# Edits to a minibinder against SdhE

The target was the FAD assembly factor SdhE from a Magnetococcales bacterium.

Target sequence: MTDILKKEIQFRGQRRGIKELDMIMGRFIENELNHLNEDELTALRNILLESDLDLLAYFQNEKPLPPHLNADLFIKIKKNYHPSI

Starting binder sequence: SKSAQQYKTDAIWDAYLISKKKGKKLSEKDAEKIWLKYFREARKAGKPIKESAKIAYQMLLDLLEN

Predicted starting complex, target first:
Amino acid sequence: MTDILKKEIQFRGQRRGIKELDMIMGRFIENELNHLNEDELTALRNILLESDLDLLAYFQNEKPLPPHLNADLFIKIKKNYHPSI
Amino acid sequence: SKSAQQYKTDAIWDAYLISKKKGKKLSEKDAEKIWLKYFREARKAGKPIKESAKIAYQMLLDLLEN
């Protein structure tokens, strides 16, 4: 498991321009980063590369999740933030 | 494509990696300071916000690669 990939994920998750995304991504990374396999870490990086406005729209169900983003991982992130969902 | 925030975040991360590979100890905070300097210079030159962020990204990377 590459420490640099985890460091990039932590860096990008902590530097959102919207407080709600900071909380959503920060919470997921704090709880789950060390439980993700290599494919999930790569998929998480791809999600974190998206703009704040697009991510917020995906989380608020205002835009459909595009096919290049891992749907199962996105669902995990949503559930970790809203476990009753 | 990329937003201004995305250019800023990419610039700081890429600068950190370049620094590390060259054996220099450029902190994320110092990379951000340099990026902001270039961003503000482009803004003062009249460039739109997204374009200024892209210019600052390119200038920071060019500074570190040369």

All structures and effects on binding described here were computed, and none was tested by experiment.

## Asp10Arg + Glu32Val

The Asp10Arg + Glu32Val mutant ranked far worse than the starting sequence. Binder Asp10 and Glu32 had formed salt bridges with target Arg12 and Arg15, respectively. The mutant could not be placed reliably, plausibly because it lost both acids and brought a positive charge toward Arg12.

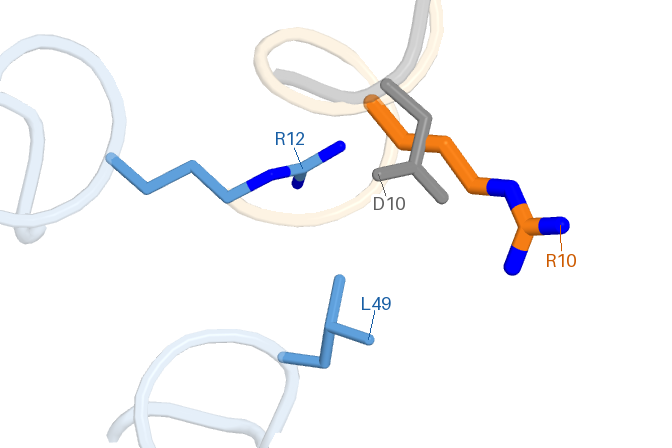
Asp10Arg overlaid on the parent pose, with the old side chain gray, the new one orange, and target Arg12 and Leu49 blue. Only one of the repeated predictions is pictured each time, with dashes for its possible hydrogen bonds; a bond that most other predictions lack is treated as absent in the text.

## Gln6Leu + Ile12Pro

Gln6Leu + Ile12Pro ranked worse. In the binder's first helix, Gln6 had hydrogen-bonded to the backbone of target Leu49, and Ile12 had rested against target Phe11. No dependable complex emerged. A leucine side chain cannot make that bond, and proline may have distorted the helix.

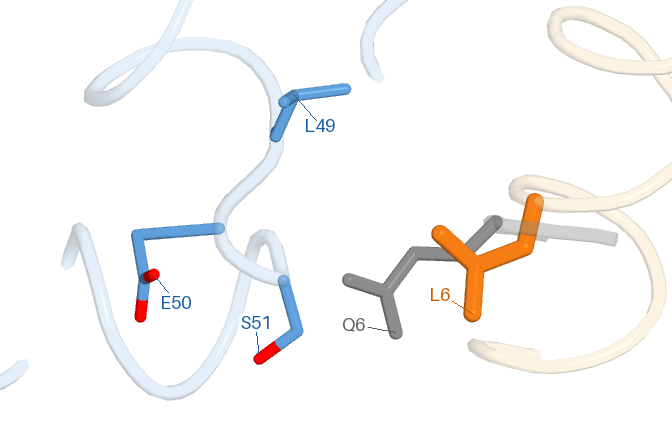
Gln6Leu beside target Leu49, Glu50 and Ser51.

## Gln5Asn + Lys20Leu

Gln5Asn + Lys20Leu left the ranking essentially unchanged and was not adopted. The shorter Asn5 preserved a hydrogen bond to the backbone of target Arg15 and added contact with target Gly17. Binder position 20 only grazed target Ile4 with either side chain.

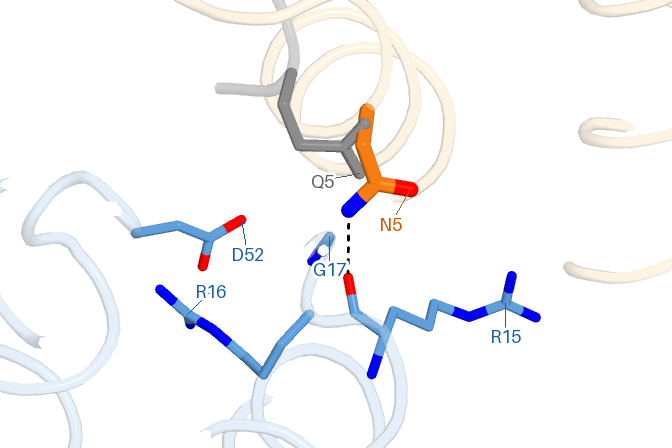
Gln5Asn with target Arg15, Arg16, Gly17 and Asp52.

## Gln5Asn + Glu32Lys + Ile49Leu

By the model, Gln5Asn + Glu32Lys + Ile49Leu was less likely to bind. Its position on the target was uncertain. Asn5 had been tolerated, and Ile49, in the binder's third helix, had no stable target contact, so suspicion fell on reversing the charge that paired with target Arg15.

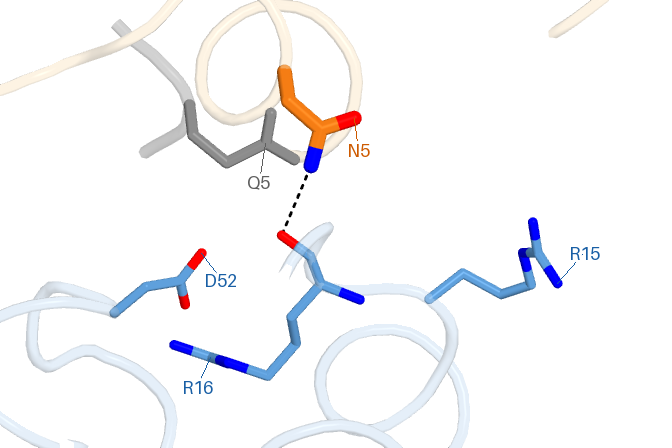
Gln5Asn near target Arg15, Arg16 and Asp52.

## Ser3Gln + Gln6Arg + Glu32Gln

Ser3Gln + Gln6Arg + Glu32Gln ranked much worse and gave no reliable arrangement. Binder Ser3, in a loop, had only brushed target Ser51. Neutralizing Glu32 while adding arginine at position 6 may have made the binder a poorer match for this arginine-rich site.

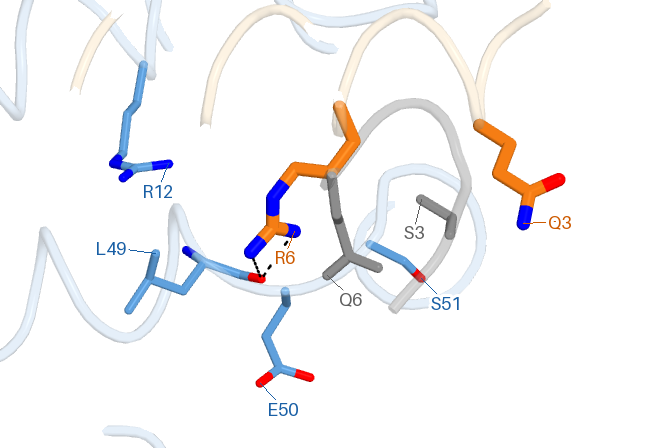
Gln6Arg and Ser3Gln with target Arg12, Leu49 and Ser51.

## Gln6Glu + Trp13Phe

With Gln6Glu + Trp13Phe, the design ranked worse, and its placement was unresolved. Binder Trp13 had spanned target Ile4, Lys7, Glu8 and Phe11, a surface that a smaller ring would probably cover less fully. Glutamate also could not donate Gln6's hydrogen bond to the target backbone.

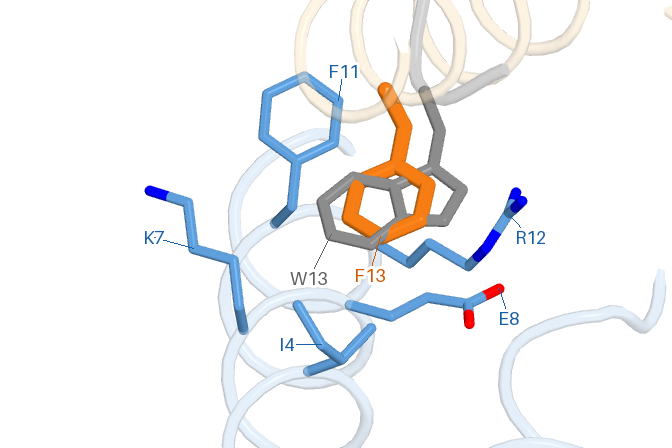
Trp13Phe among target Ile4, Lys7, Glu8 and Phe11.

## Gln5Asn + Gln6Asp + Lys20Leu

Gln5Asn + Gln6Asp + Lys20Leu ranked better and became the parent sequence. Binder Asp6 stayed against target Ser51 and hydrogen-bonded to the backbone of target Asp52 instead of Leu49, while binder Thr9 gained contact with target Arg12.

Because the other two edits had been neutral together, the gain pointed to Gln6Asp in this background. A short carboxylate is well suited to accepting a backbone hydrogen bond, which apparently outweighed the nearby negative charge of Asp52.

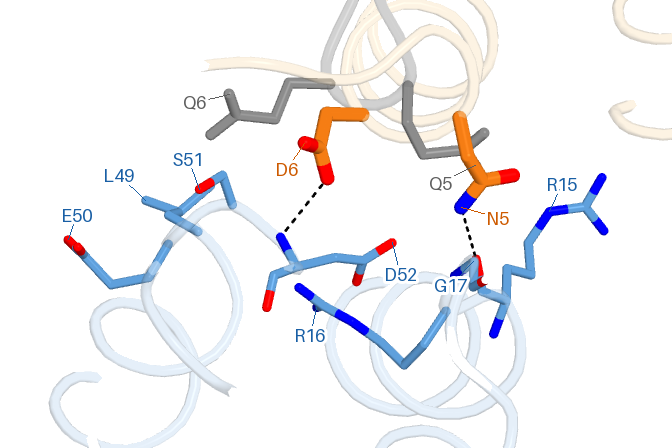
Gln5Asn and Gln6Asp with target Arg15, Gly17, Leu49, Ser51 and Asp52.

## Asp6Lys + Glu32Lys

Against the new parent sequence, Asp6Lys + Glu32Lys ranked far worse. No trustworthy pose was found. Lysine could neither accept the backbone hydrogen bond from target Asp52 nor pair with target Arg15, so both interactions were presumably lost.

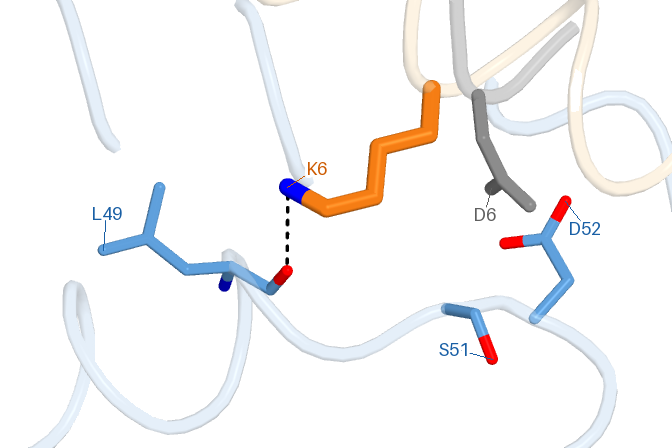
Asp6Lys beside target Leu49, Ser51 and Asp52.

## Lys8Leu + Thr9Val

The model rated Lys8Leu + Thr9Val more likely to bind, and both edits were carried forward. Leu8 made no lasting target contact but removed a positive charge near target Arg15. Val9, a nonpolar match for threonine's shape, lay against target Phe11 and Arg15 rather than Phe11 and Arg12.

In the binder's second helix, Glu28 switched its salt bridge from target Lys7 to Arg15. Reduced repulsion, better packing or both could explain the gain.

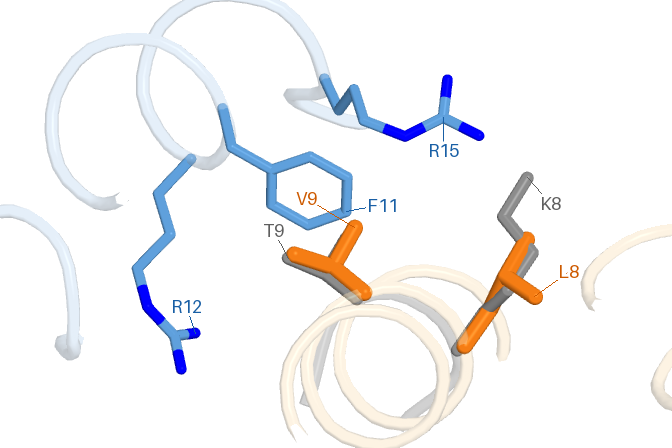
Thr9Val and Lys8Leu with target Phe11, Arg12 and Arg15.

## Asp6Gln + Val9Thr + Leu20Lys

Restoring three starting residues with Asp6Gln + Val9Thr + Leu20Lys made the design rank worse. Binder position 6 lost its bond to target Asp52, position 9 its contact with target Arg15, and Asn5 its contact with target Gly17. New packing between binder Tyr16 and target Ile4 apparently did not compensate.

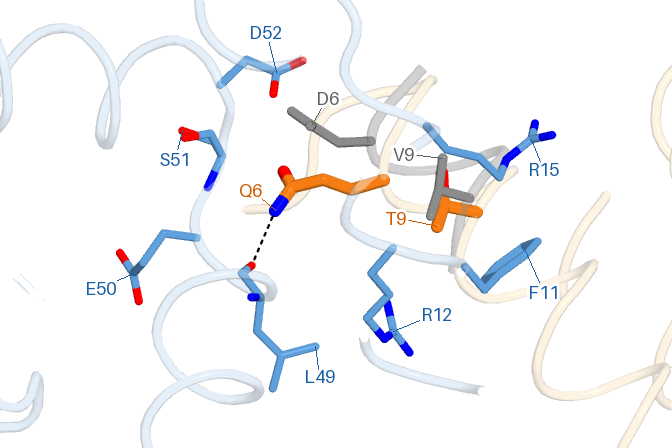
Asp6Gln and Val9Thr with target Phe11, Arg15, Ser51 and Asp52.

## Asp6Leu + Ile12Leu + Tyr16Glu

Asp6Leu + Ile12Leu + Tyr16Glu was predicted to be less likely to bind. Leu6 touched target Leu49 and Ser51 but gave up the bond to Asp52. Leu12 still met target Phe11, and Glu16 contacted that ring too, whereas Tyr16 had lain against target Lys7. The lost hydrogen bond and aromatic packing were both plausible costs.

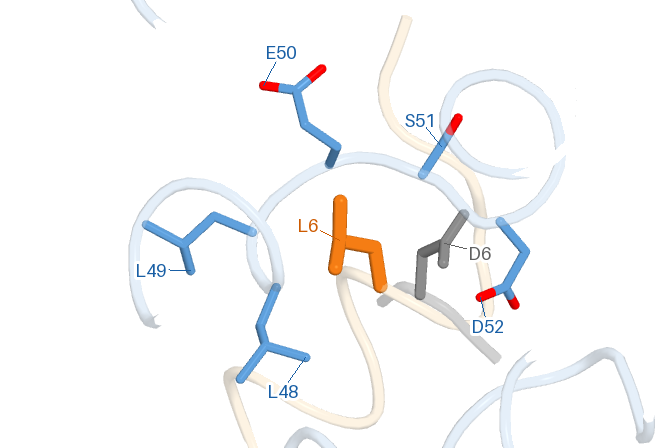
Asp6Leu near target Leu49, Ser51 and Asp52.

## Asn5Tyr + Leu20Gln

The Asn5Tyr + Leu20Gln mutant ranked worse. Tyr5 lay along target Arg15, Arg16 and Gly17 without asparagine's backbone hydrogen bond, and Gln20 had no persistent target contact. Binder Asp6 also lost hold of target Ser51 and Asp52, suggesting that the bulky ring displaced its neighbor.

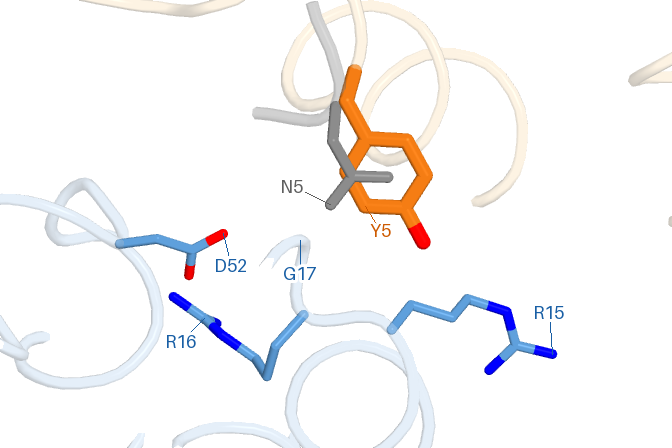
Asn5Tyr with target Arg15, Arg16, Gly17 and Asp52.

## Ser1Gln + Asn5Ile + Asp10Ser

Ser1Gln + Asn5Ile + Asp10Ser was far less likely to bind, by the model. Binder position 1 stayed peripheral. Ile5 touched target Gly17 but lost the bond to Arg15, and Ser10 made a hydrogen bond to target Arg12 in place of the salt bridge. Binder Asp6 lost its backbone bond as well, so several polar losses probably added up.

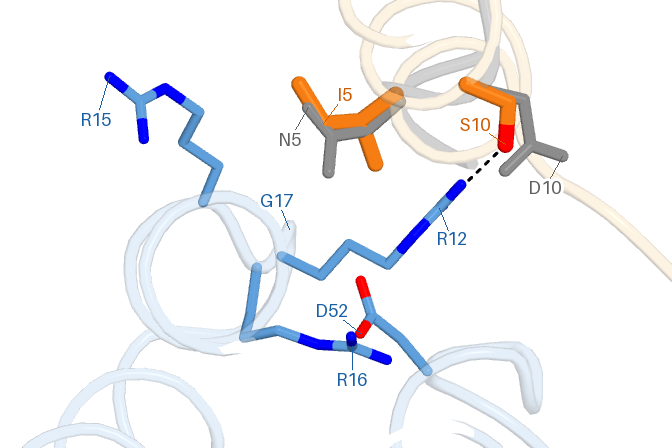
Asn5Ile and Asp10Ser with target Arg12, Arg15, Gly17 and Asp52.

## Asp6Asn + Asp10Gln + Glu28Trp

Asp6Asn + Asp10Gln + Glu28Trp ranked much worse, with no well-defined complex. The edits removed three acids, including the partners of target Arg12 and Arg15. Tryptophan may also have crowded target Phe11, against which binder Glu28 had rested.

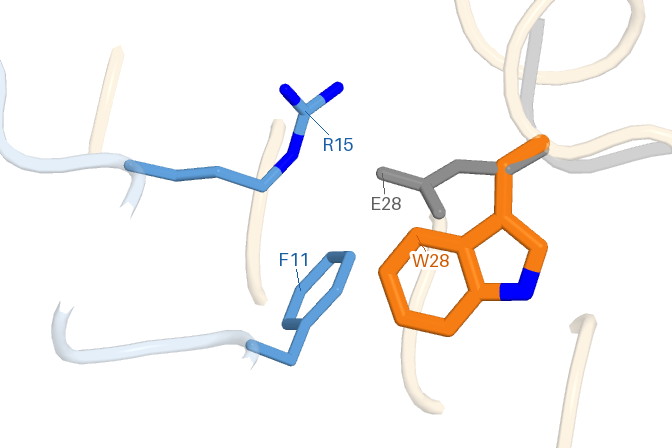
Glu28Trp overlaid on the parent pose, with target Phe11 and Arg15.

## Ile12Leu + Glu32Lys

Ile12Leu + Glu32Lys ranked better and became the parent sequence. Leu12 kept the contact with target Phe11, and binder Val9 gained one with target Arg12. These small changes did not clearly explain the gain or assign it to either edit.

Glu32Lys had earlier appeared in poorer mutants, when Glu32 still paired with target Arg15. Binder Glu28 now filled that role, and neither residue at position 32 engaged the target steadily, which may have made the reversal tolerable.

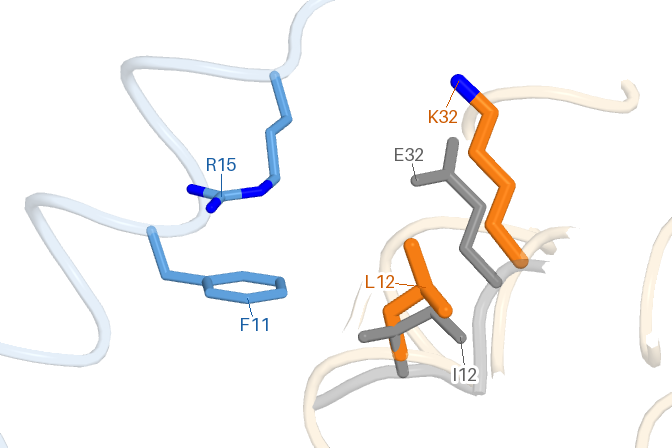
Ile12Leu and Glu32Lys with target Phe11 and Arg15.

## Ser1Arg + Trp13Val

Ser1Arg + Trp13Val ranked far worse. Arg1 only skimmed the target, while Val13 touched target Glu8, Phe11 and Arg12 but no longer reached Ile4 or Lys7. Binder Asn5 lost its loop contacts and Val9 left target Phe11, suggesting that removing the large ring shifted the whole helix.

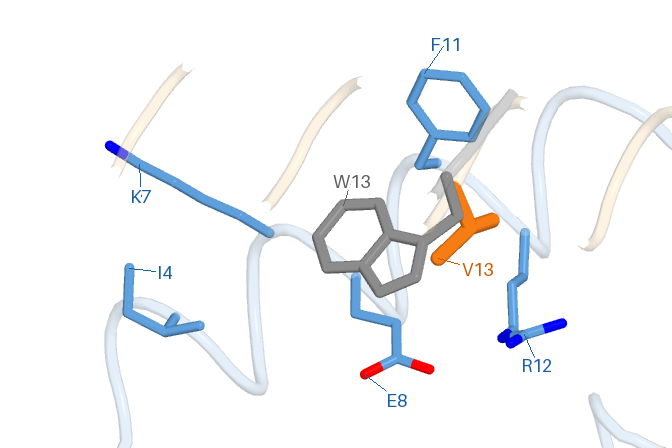
Trp13Val among target Ile4, Lys7, Glu8, Phe11 and Arg12.

## Asp10Gln + Tyr16Arg

The model made Asp10Gln + Tyr16Arg much less likely to bind and could not settle its orientation. Glutamine removed the charge that paired with target Arg12, and arginine replaced a ring beside target Lys7, where it may have been repelled.

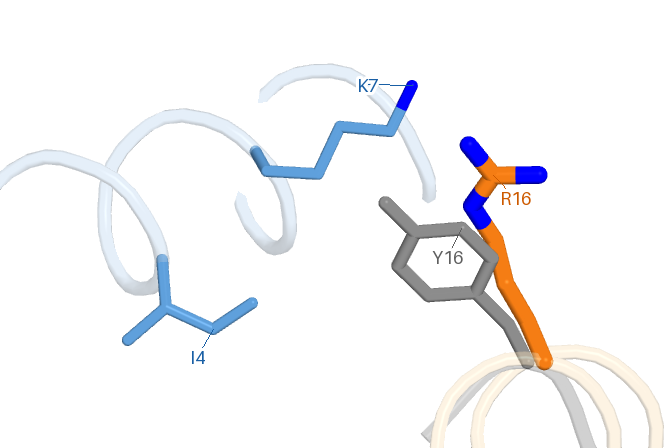
Tyr16Arg overlaid on the parent pose, with target Ile4 and Lys7.

## Leu12Tyr + Leu17Phe

Leu12Tyr + Leu17Phe ranked far worse. The two leucines had contacted target Phe11 and Ile4, respectively. Larger aromatic side chains may not have fitted, although no reliable structure was available to show this.

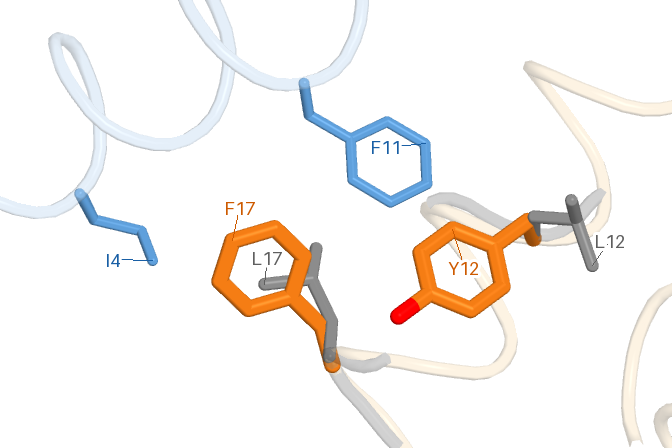
Leu17Phe and Leu12Tyr overlaid on the parent pose, with target Ile4 and Phe11.

## Gln5Asn + Gln6Asp + Lys8Leu + Thr9Val + Ile12Leu + Lys20Leu + Glu32Lys

The best design carried these seven edits. It ranked far better than the starting sequence, and its interface was predicted with confidence.

Final binder sequence: SKSANDYLVDALWDAYLISLKKGKKLSEKDAKKIWLKYFREARKAGKPIKESAKIAYQMLLDLLEN

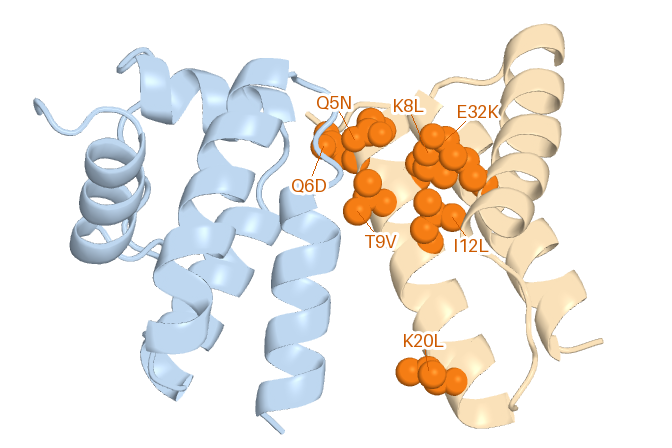
The final complex, with the target pale blue, the binder pale orange and side chains that differ from the start as orange spheres.

The predictions favored a nonpolar face on the binder's first helix, covering the target helix around Ile4, Lys7 and Phe11. The broad Trp13 ring lay at its center, flanked by aliphatic Val9, Leu12 and Leu17 and aromatic Tyr16. They also favored acids at binder positions 10 and 28, paired with target Arg12 and Arg15, and short polar side chains, Asn5 and Asp6, bonded to the target backbone at Arg15 and Asp52.

Mutants ranked worse when they shrank Trp13, replaced Asp10, placed proline in the first helix, put aromatic rings at positions 12 and 17, charged position 16, or used hydrophobic residues at position 5 or hydrophobic or basic ones at position 6. Positive charge close to the target arginines also appeared unfavorable. Because every mutant combined edits, these preferences for individual positions remained inferences.